Biochemist: A lone tryptophan sits among helices and a long loop at this site on our target, a SAV-6107-like HEPN domain-containing protein from Actinomycetes.

The target sequence is: MRRSQTISTPGTIRERVPRASRSEQPALPSPGRLHEAARSLDRAEQALSEARVEPYADRRYVTAHVAALRATAAVLVVRTRPQSMHRQSNAWVLLERVAPELAEWATFFAAGAPKRAAAEAGHVHAVSNRDADDLVRDVEIFLGIVGRLVGFSGSGRGQSR

Our 90-residue minibinder starts as: MSSKKERLKRLAERVEDGMDDVKDKIEDIYENNDDPDSKSVKKQIKKLEIKLKSAEKLYVKLKKALKNPESVTEYQFLNLEVIFIYIFRL

Co-folded model of the target and the binder:
Amino acid sequence: MRRSQTISTPGTIRERVPRASRSEQPALPSPGRLHEAARSLDRAEQALSEARVEPYADRRYVTAHVAALRATAAVLVVRTRPQSMHRQSNAWVLLERVAPELAEWATFFAAGAPKRAAAEAGHVHAVSNRDADDLVRDVEIFLGIVGRLVGFSGSGRGQSR
Amino acid sequence: MSSKKERLKRLAERVEDGMDDVKDKIEDIYENNDDPDSKSVKKQIKKLEIKLKSAEKLYVKLKKALKNPESVTEYQFLNLEVIFIYIFRL
Repeated sequence: MRRSQTISTPGTIRERVPRASRSEQPALPSPGRLHEAARSLDRAEQALSEARVEPYADRRYVTAHVAALRATAAVLVVRTRPQSMHRQSNAWVLLERVAPELAEWATFFAAGAPKRAAAEAGHVHAVSNRDADDLVRDVEIFLGIVGRLVGFSGSGRGQSR
Repeated sequence: MSSKKERLKRLAERVEDGMDDVKDKIEDIYENNDDPDSKSVKKQIKKLEIKLKSAEKLYVKLKKALKNPESVTEYQFLNLEVIFIYIFRL
């Protein structure tokens, strides 16, 4: 199992064309917005830590998705407005809009929605241990990427509270 | 330990406050501009109206969730909170 990479993408890693150079440059966030983003990311890391020790695969998977959602909130706090809001939105659509360079991550998390929903509903065998562990690993990578994106150096090291 | 109902109520209050702030900004623009029909003023108002419409949709979702707060999962609540951040990210 691949554990870490310098630049990582979700579990559908193939040759792909990143969109990093096409994102609009956001305005520099205010110190208050950076503090808010740090809090959201701290809560994301807390949820990820809970997922790592969760013995039930269904709950581990759902908790890892919660961690990804909290990290997405941090991105939204620091990023500027999209051009339009005319469609129904979920967190992953919004992530792609404010951070086009994370579009493949947004697609990856959106694709997990049916399995996450089944796990939340208590469906038998909705999530294997492998699925849950893979997601925890992917979300750990995602949180590191978000940390660098919102202005924190190194995963976990530069975060305040 | 805030209950899910209390958390939903607080988020709905934040949305309502945000909508009131947007309405106040629209009124201020009309009151403080000599030419309310200018292209610049119309563009400002249109952006605020889009924000207000999005906030109204979120408010409806929150009121619906408050009809049965025990059925709202943590994931569902966070998704609503992320939408709030998106609408009101100033």

Structural biologist: Every structure and outcome here is predicted rather than measured. Each trial edits the template, meaning the best binder so far.

Biochemist: Take N79L with Y86R, in binder helix 3. N79 hydrogen-bonds to the backbone of target A91, and Y86 rests against target L94 and V98. What does the pair do to affinity?

Structural biologist: It sharply reduces predicted affinity, leaving no reliable pose. Losing a hydrogen bond or putting charge on a hydrophobic patch could each be responsible.

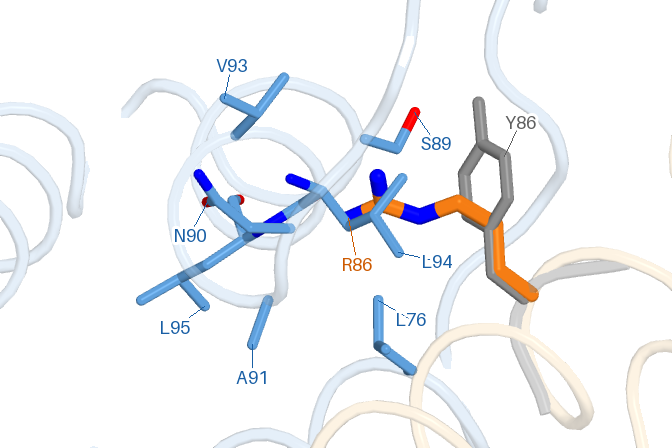
Y86R, laid onto the earlier pose, with the old side chain gray, the new one orange, and target residues including L76, A91 and L94 blue. Here and below, any dashes link polar atoms that lie close in one sampled model; the text counts only contacts that most of the models share.

Biochemist: K47, in helix 2, has no steady target contact. Does K47D improve recognition?

Structural biologist: Yes, predicted recognition improves, and K47D joins the template. D47 grazes target R81, and binder S54 gains a backbone hydrogen bond to target Q88. An acid probably suits this arginine-rich loop better than lysine does.

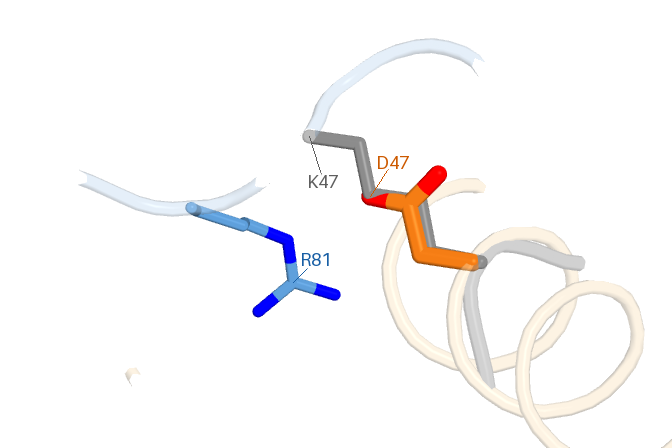
K47D beside target R81.

Biochemist: Binder I50 leans on target M85. Y86 now meets target L76, P82, M85 and L94 and hydrogen-bonds to the S84 backbone. How does I50F with Y86F compare with the template?

Structural biologist: Its predicted affinity falls short. F50 reaches target M85 and H86, but F86 keeps only L94. The missing hydroxyl may matter, though the edits aren't separated.

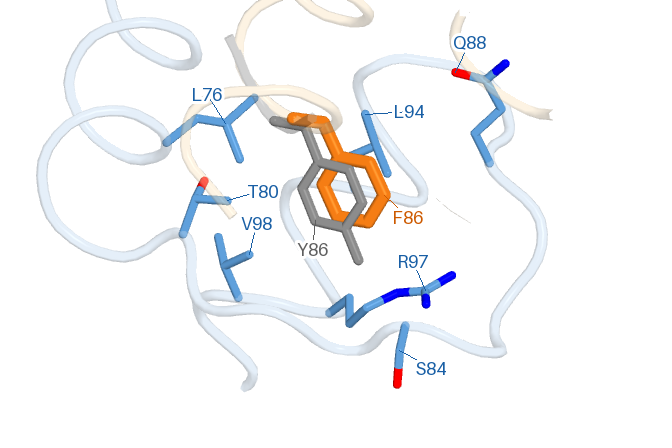
Y86F with target L76, S84, L94 and V98.

Biochemist: Y75, in helix 3, nestles against target H65, L69 and R116 and hydrogen-bonds to that tryptophan, W92. Does Y75W bind less or more avidly?

Structural biologist: Less avidly, by prediction. W75 keeps those neighbors and adds a backbone hydrogen bond to target E120, but the W92 bond goes, as does binder S54's bond to target Q88. The pocket seems to prefer tyrosine's size and hydroxyl.

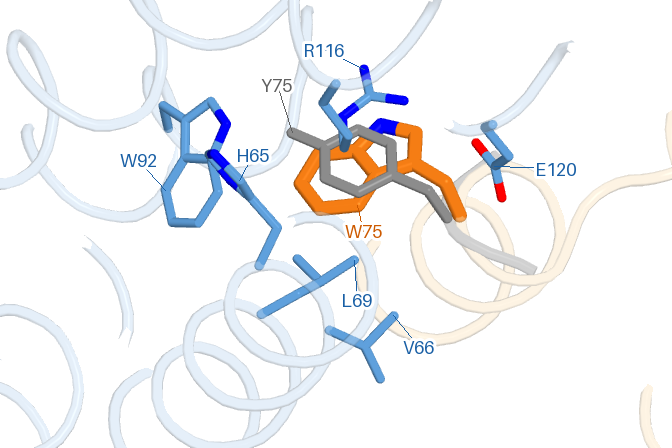
Y75W among target H65, L69, W92 and R116.

Biochemist: Binder K51 lies near the like charge of target R81, while Y86 bridges the target's loop and hydrophobic patch. Claim: K51R with Y86E binds better. Agree or disagree?

Structural biologist: Disagree; predicted binding is far worse, with no dependable pose. K51R preserves the positive charge, so I suspect the exchange of a ring for an acid, but this pair can't prove it.

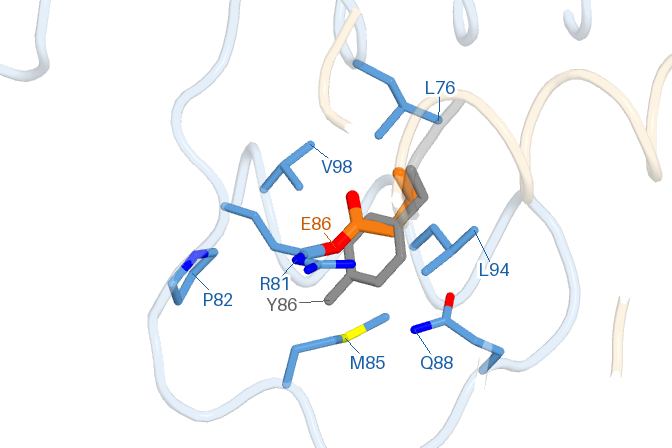
Y86E with target L76, P82, M85 and L94.

Biochemist: Back to binder Y75, the partner of target W92. What does Y75M do to affinity?

Structural biologist: Computed affinity drops steeply, and the binder can't be placed with confidence. Methionine offers neither ring nor hydroxyl, suggesting that hydrophobicity alone isn't enough here.

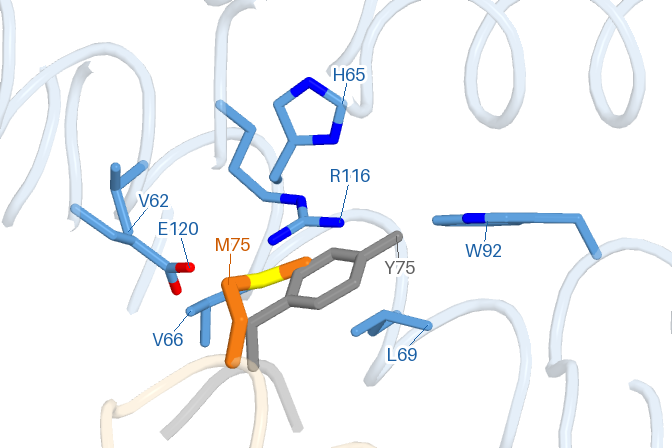
Y75M with target H65, L69, W92 and R116.

Biochemist: K57, in helix 2, only brushes target H86. Does K57I improve recognition?

Structural biologist: Yes, modelled recognition improves, so K57I is kept. I57 makes no steady target contact, so packing doesn't explain it. Removing a positive charge near target R87 might.

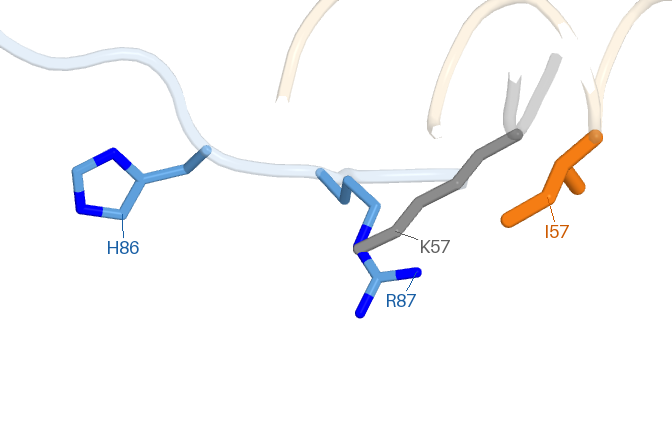
K57I near target H86 and R87.

Biochemist: E74, in helix 3, touches target V66 and forms a salt bridge with R70. How does E74W compare with the template?

Structural biologist: It falls short in predicted affinity. W74 finds no lasting partner, and binder V82 and I85 both leave target A73. Trading the acid for a bulky ring may unseat the helix.

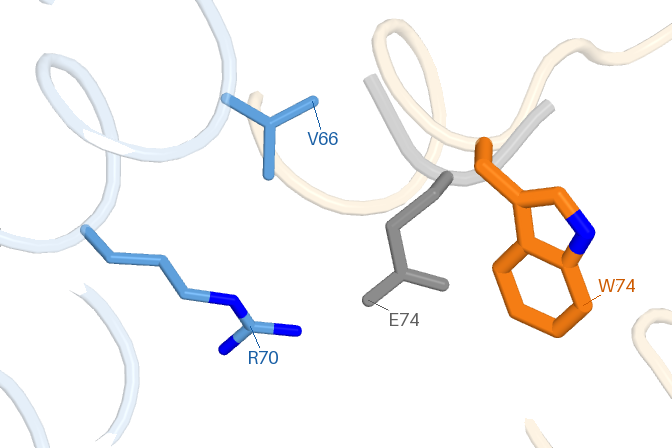
E74W with target V66 and R70.

Biochemist: R89, in the binder's tail, lies against target R81. Does R89I bind less or more avidly?

Structural biologist: Less avidly, in the model. I89 contacts target R33 instead, and binder I85 loses target A73. A branched hydrophobe may fit poorly at this polar edge.

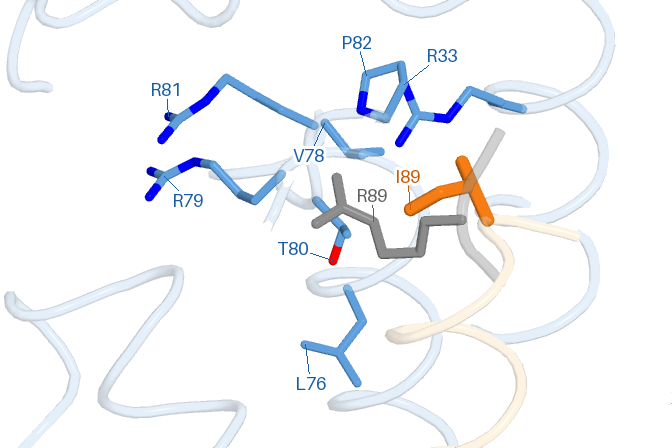
R89I with target R33, T80 and R81.

Biochemist: Binder S54 now skims target R87, and N79 only grazes target L69, S89 and A91. Claim: S54N with N79E binds better. Agree?

Structural biologist: Agreed, it is predicted to bind better, and both edits enter the template. N54 meets target H86, while E79 settles against target N90 and A91 and hydrogen-bonds to the A91 backbone. That firmer hold on the loop apparently outweighs losing E74's salt bridge to target R70 and V82's contact with target A73. Neither edit can take sole credit.

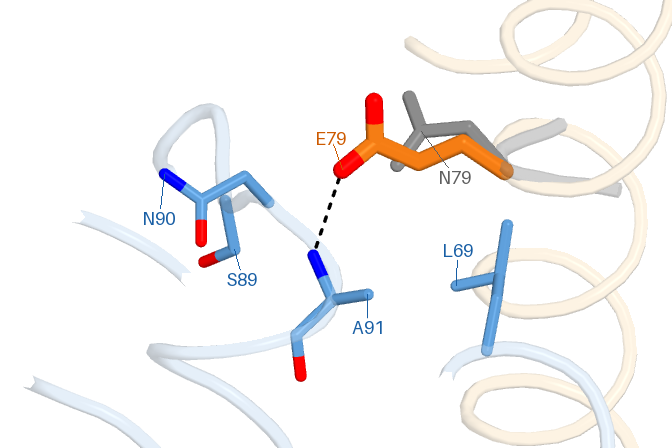
N79E with target L69, S89, N90 and A91.

Biochemist: L78, in helix 3, covers target V66, L69 and R70. What does L78Y do to affinity?

Structural biologist: Predicted affinity is about the same, so leucine stays. Y78 loses target L69 but hydrogen-bonds to R70, and the pose shifts, bringing binder D47 and N54 against target P82 through S84. Gains and losses may cancel.

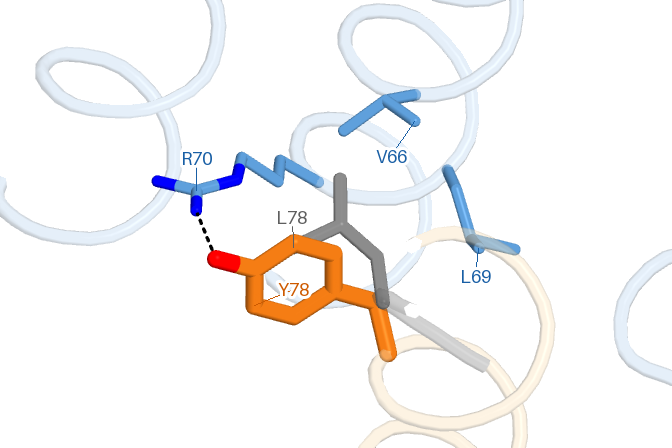
L78Y with target V66, L69 and R70.

Biochemist: Binder Y86 now sits on target L76, L94 and V98, and R89 is near the positive charge of target R33. Does Y86E with R89Q improve recognition?

Structural biologist: No, predicted recognition worsens greatly. E86 keeps target L94 and forms a salt bridge with R81, while Q89 touches R81 and makes a backbone hydrogen bond to target R33. But binder E79 loses target N90 and A91. The new polar contacts probably can't replace the ring's packing, though both edits could contribute.

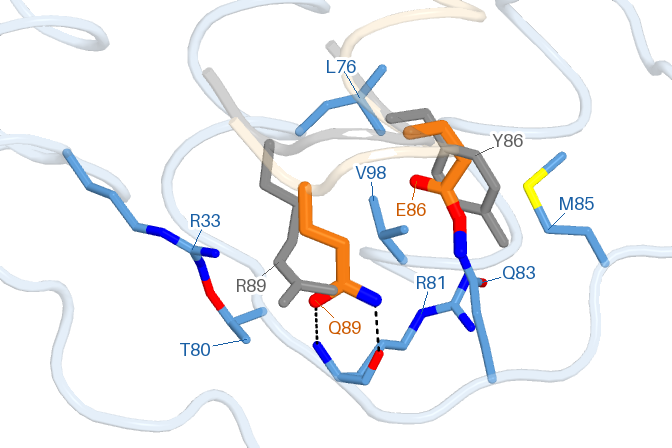
Y86E and R89Q with target R33, L76, R81 and V98.

Biochemist: Binder I57 now contacts target Q88. How does I57Y compare with the template?

Structural biologist: It matches closely in predicted affinity and isn't adopted. Y57 lies against target R87 instead, apparently an even trade.

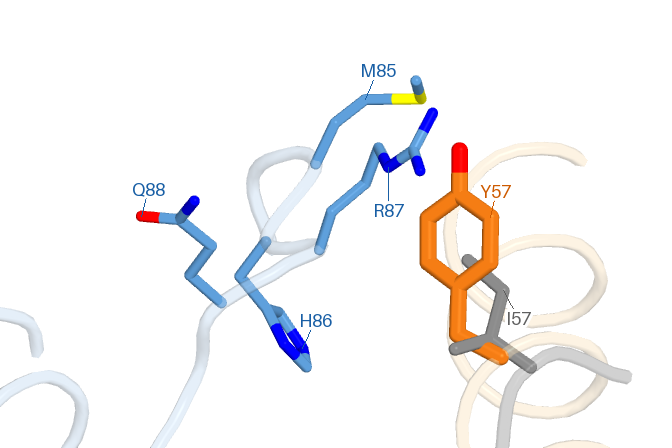
I57Y with target M85, H86, R87 and Q88.

Biochemist: And I57L, replacing that same neighbor of target Q88: less or more avid?

Structural biologist: About equally avid, as modelled, so isoleucine stays. L57 meets target M85 and R87, and in a shifted pose binder N54 hydrogen-bonds to the target backbone at Q83 and M85. Position 57 seems tolerant of different hydrophobic shapes.

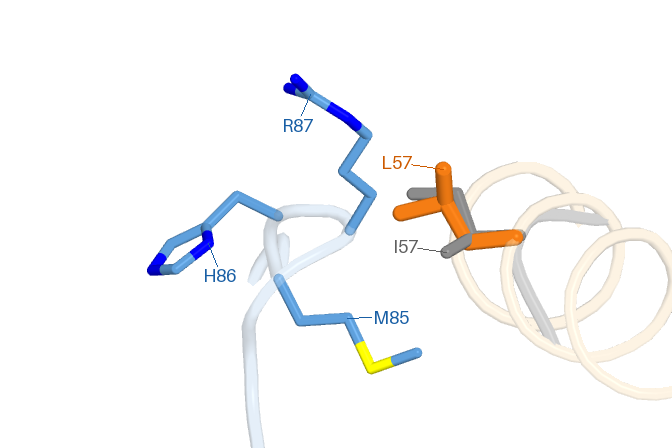
I57L, with the old binder laid onto the new pose, near target M85, H86 and R87.

Biochemist: I85, in helix 3, rests on target L76 and V77, and binder R89 remains near target R33. Claim: I85V with R89S binds better. Agree?

Structural biologist: Agreed, predicted binding improves, and both are carried forward. V85 and S89 touch target V77, and S89 makes a backbone hydrogen bond to target R33. The pose shifts: binder D47 and I50 reach target P82, N54 bonds to the backbone of target Q83, and Y86 leaves target V98. Less bulk and less repulsion may both help.

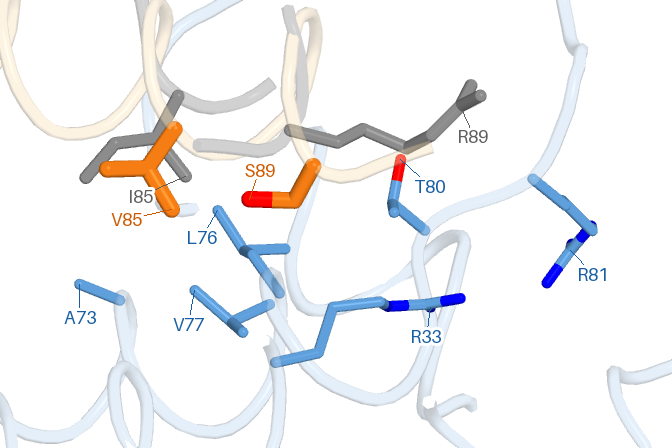
I85V and R89S with target R33, L76 and V77.

Biochemist: I87, in helix 3, presses against target M85. What does I87E do to affinity?

Structural biologist: It greatly reduces expected affinity. E87 has no steady target contact, and helix 2 loses its new hold on target P82 and Q83. Hydrophobic contact with M85 probably helps position that loop.

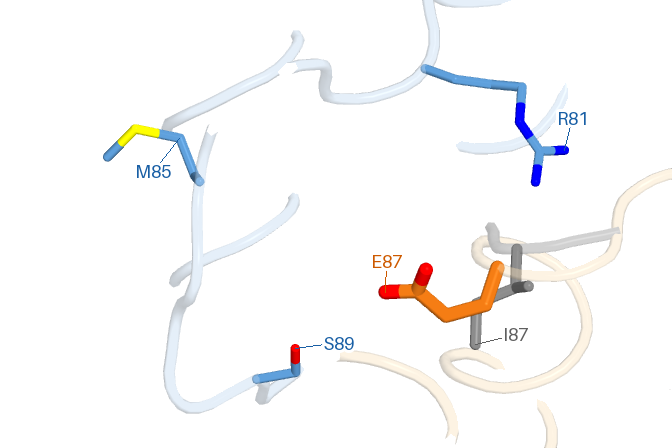
I87E with target R81, M85 and S89.

Biochemist: Binder L78 touches target V66 and R70. E79 contacts target L69, N90 and A91, bonding to the A91 backbone. Does L78V with E79L improve recognition?

Structural biologist: No, computed recognition worsens. V78 keeps its partners and adds target L69, while L79 retains L69 and A91 but loses N90 and the hydrogen bond. That polar loss is a plausible cause, though it isn't isolated.

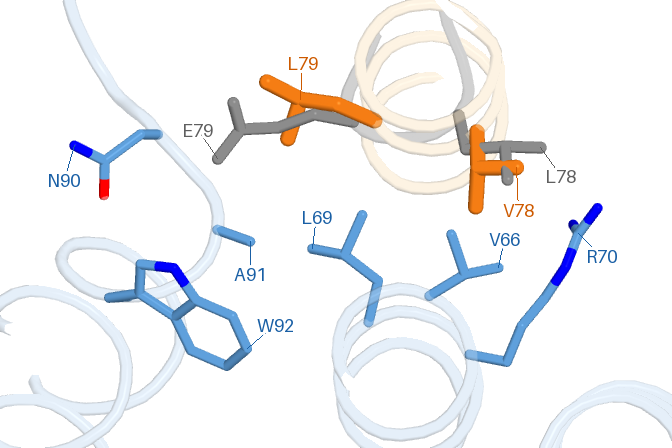
L78V and E79L with target V66, L69, R70, N90 and A91.

Biochemist: V60, in helix 2, scarcely reaches target R87. How does V60F compare with the template?

Structural biologist: Predicted affinity is much the same, and valine stays. F60 makes no steady target contact, so the position is probably peripheral.

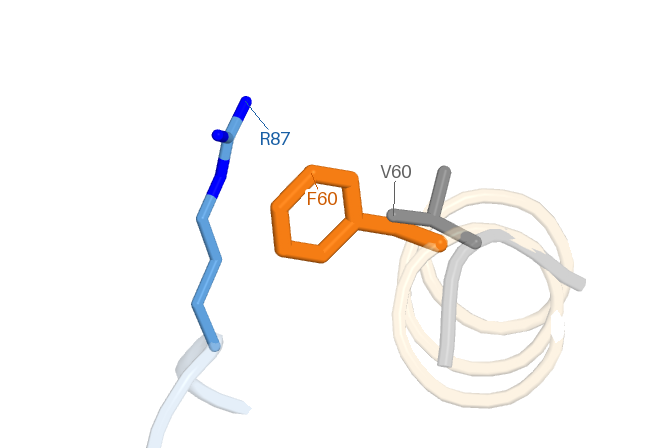
V60F with target R87.

Biochemist: Which design is best overall?

Structural biologist: The one carrying K47D, S54N, K57I, N79E, I85V and R89S. It is predicted to bind far better than the start, with a confidently modelled interface.

Its sequence is: MSSKKERLKRLAERVEDGMDDVKDKIEDIYENNDDPDSKSVKKQIKDLEIKLKNAEILYVKLKKALKNPESVTEYQFLELEVIFVYIFSL

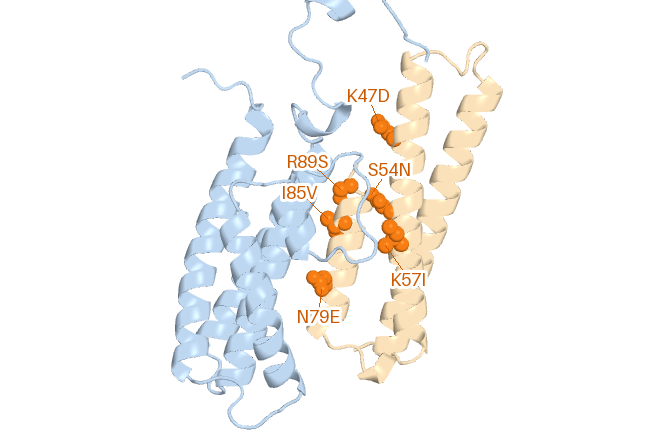
The final complex, with the target pale blue, the binder pale orange, and side chains that differ from the start as orange spheres.

Biochemist: So what does this target want from a binder?

Structural biologist: The predictions favor a helix with two tyrosines: Y75, hydrogen-bonded to target W92, and Y86, against target L76 and L94, although the case for Y86 rests on paired edits. Around them, they favor an acid at 74, hydrophobic packing from L78, V82 and V85, a polar side chain at 79 that reaches the backbone of target A91, and I87 against target M85.

Facing the target's basic loop, they favor an acid at 47, a hydrogen-bonding asparagine at 54 and an uncharged hydrophobe at 57. In the tail, a small polar residue at 89 does well alongside valine at 85. They argue against replacing either tyrosine, putting charge at 86 or 87, or using tryptophan at 74, isoleucine at 89 or, less certainly, leucine at 79.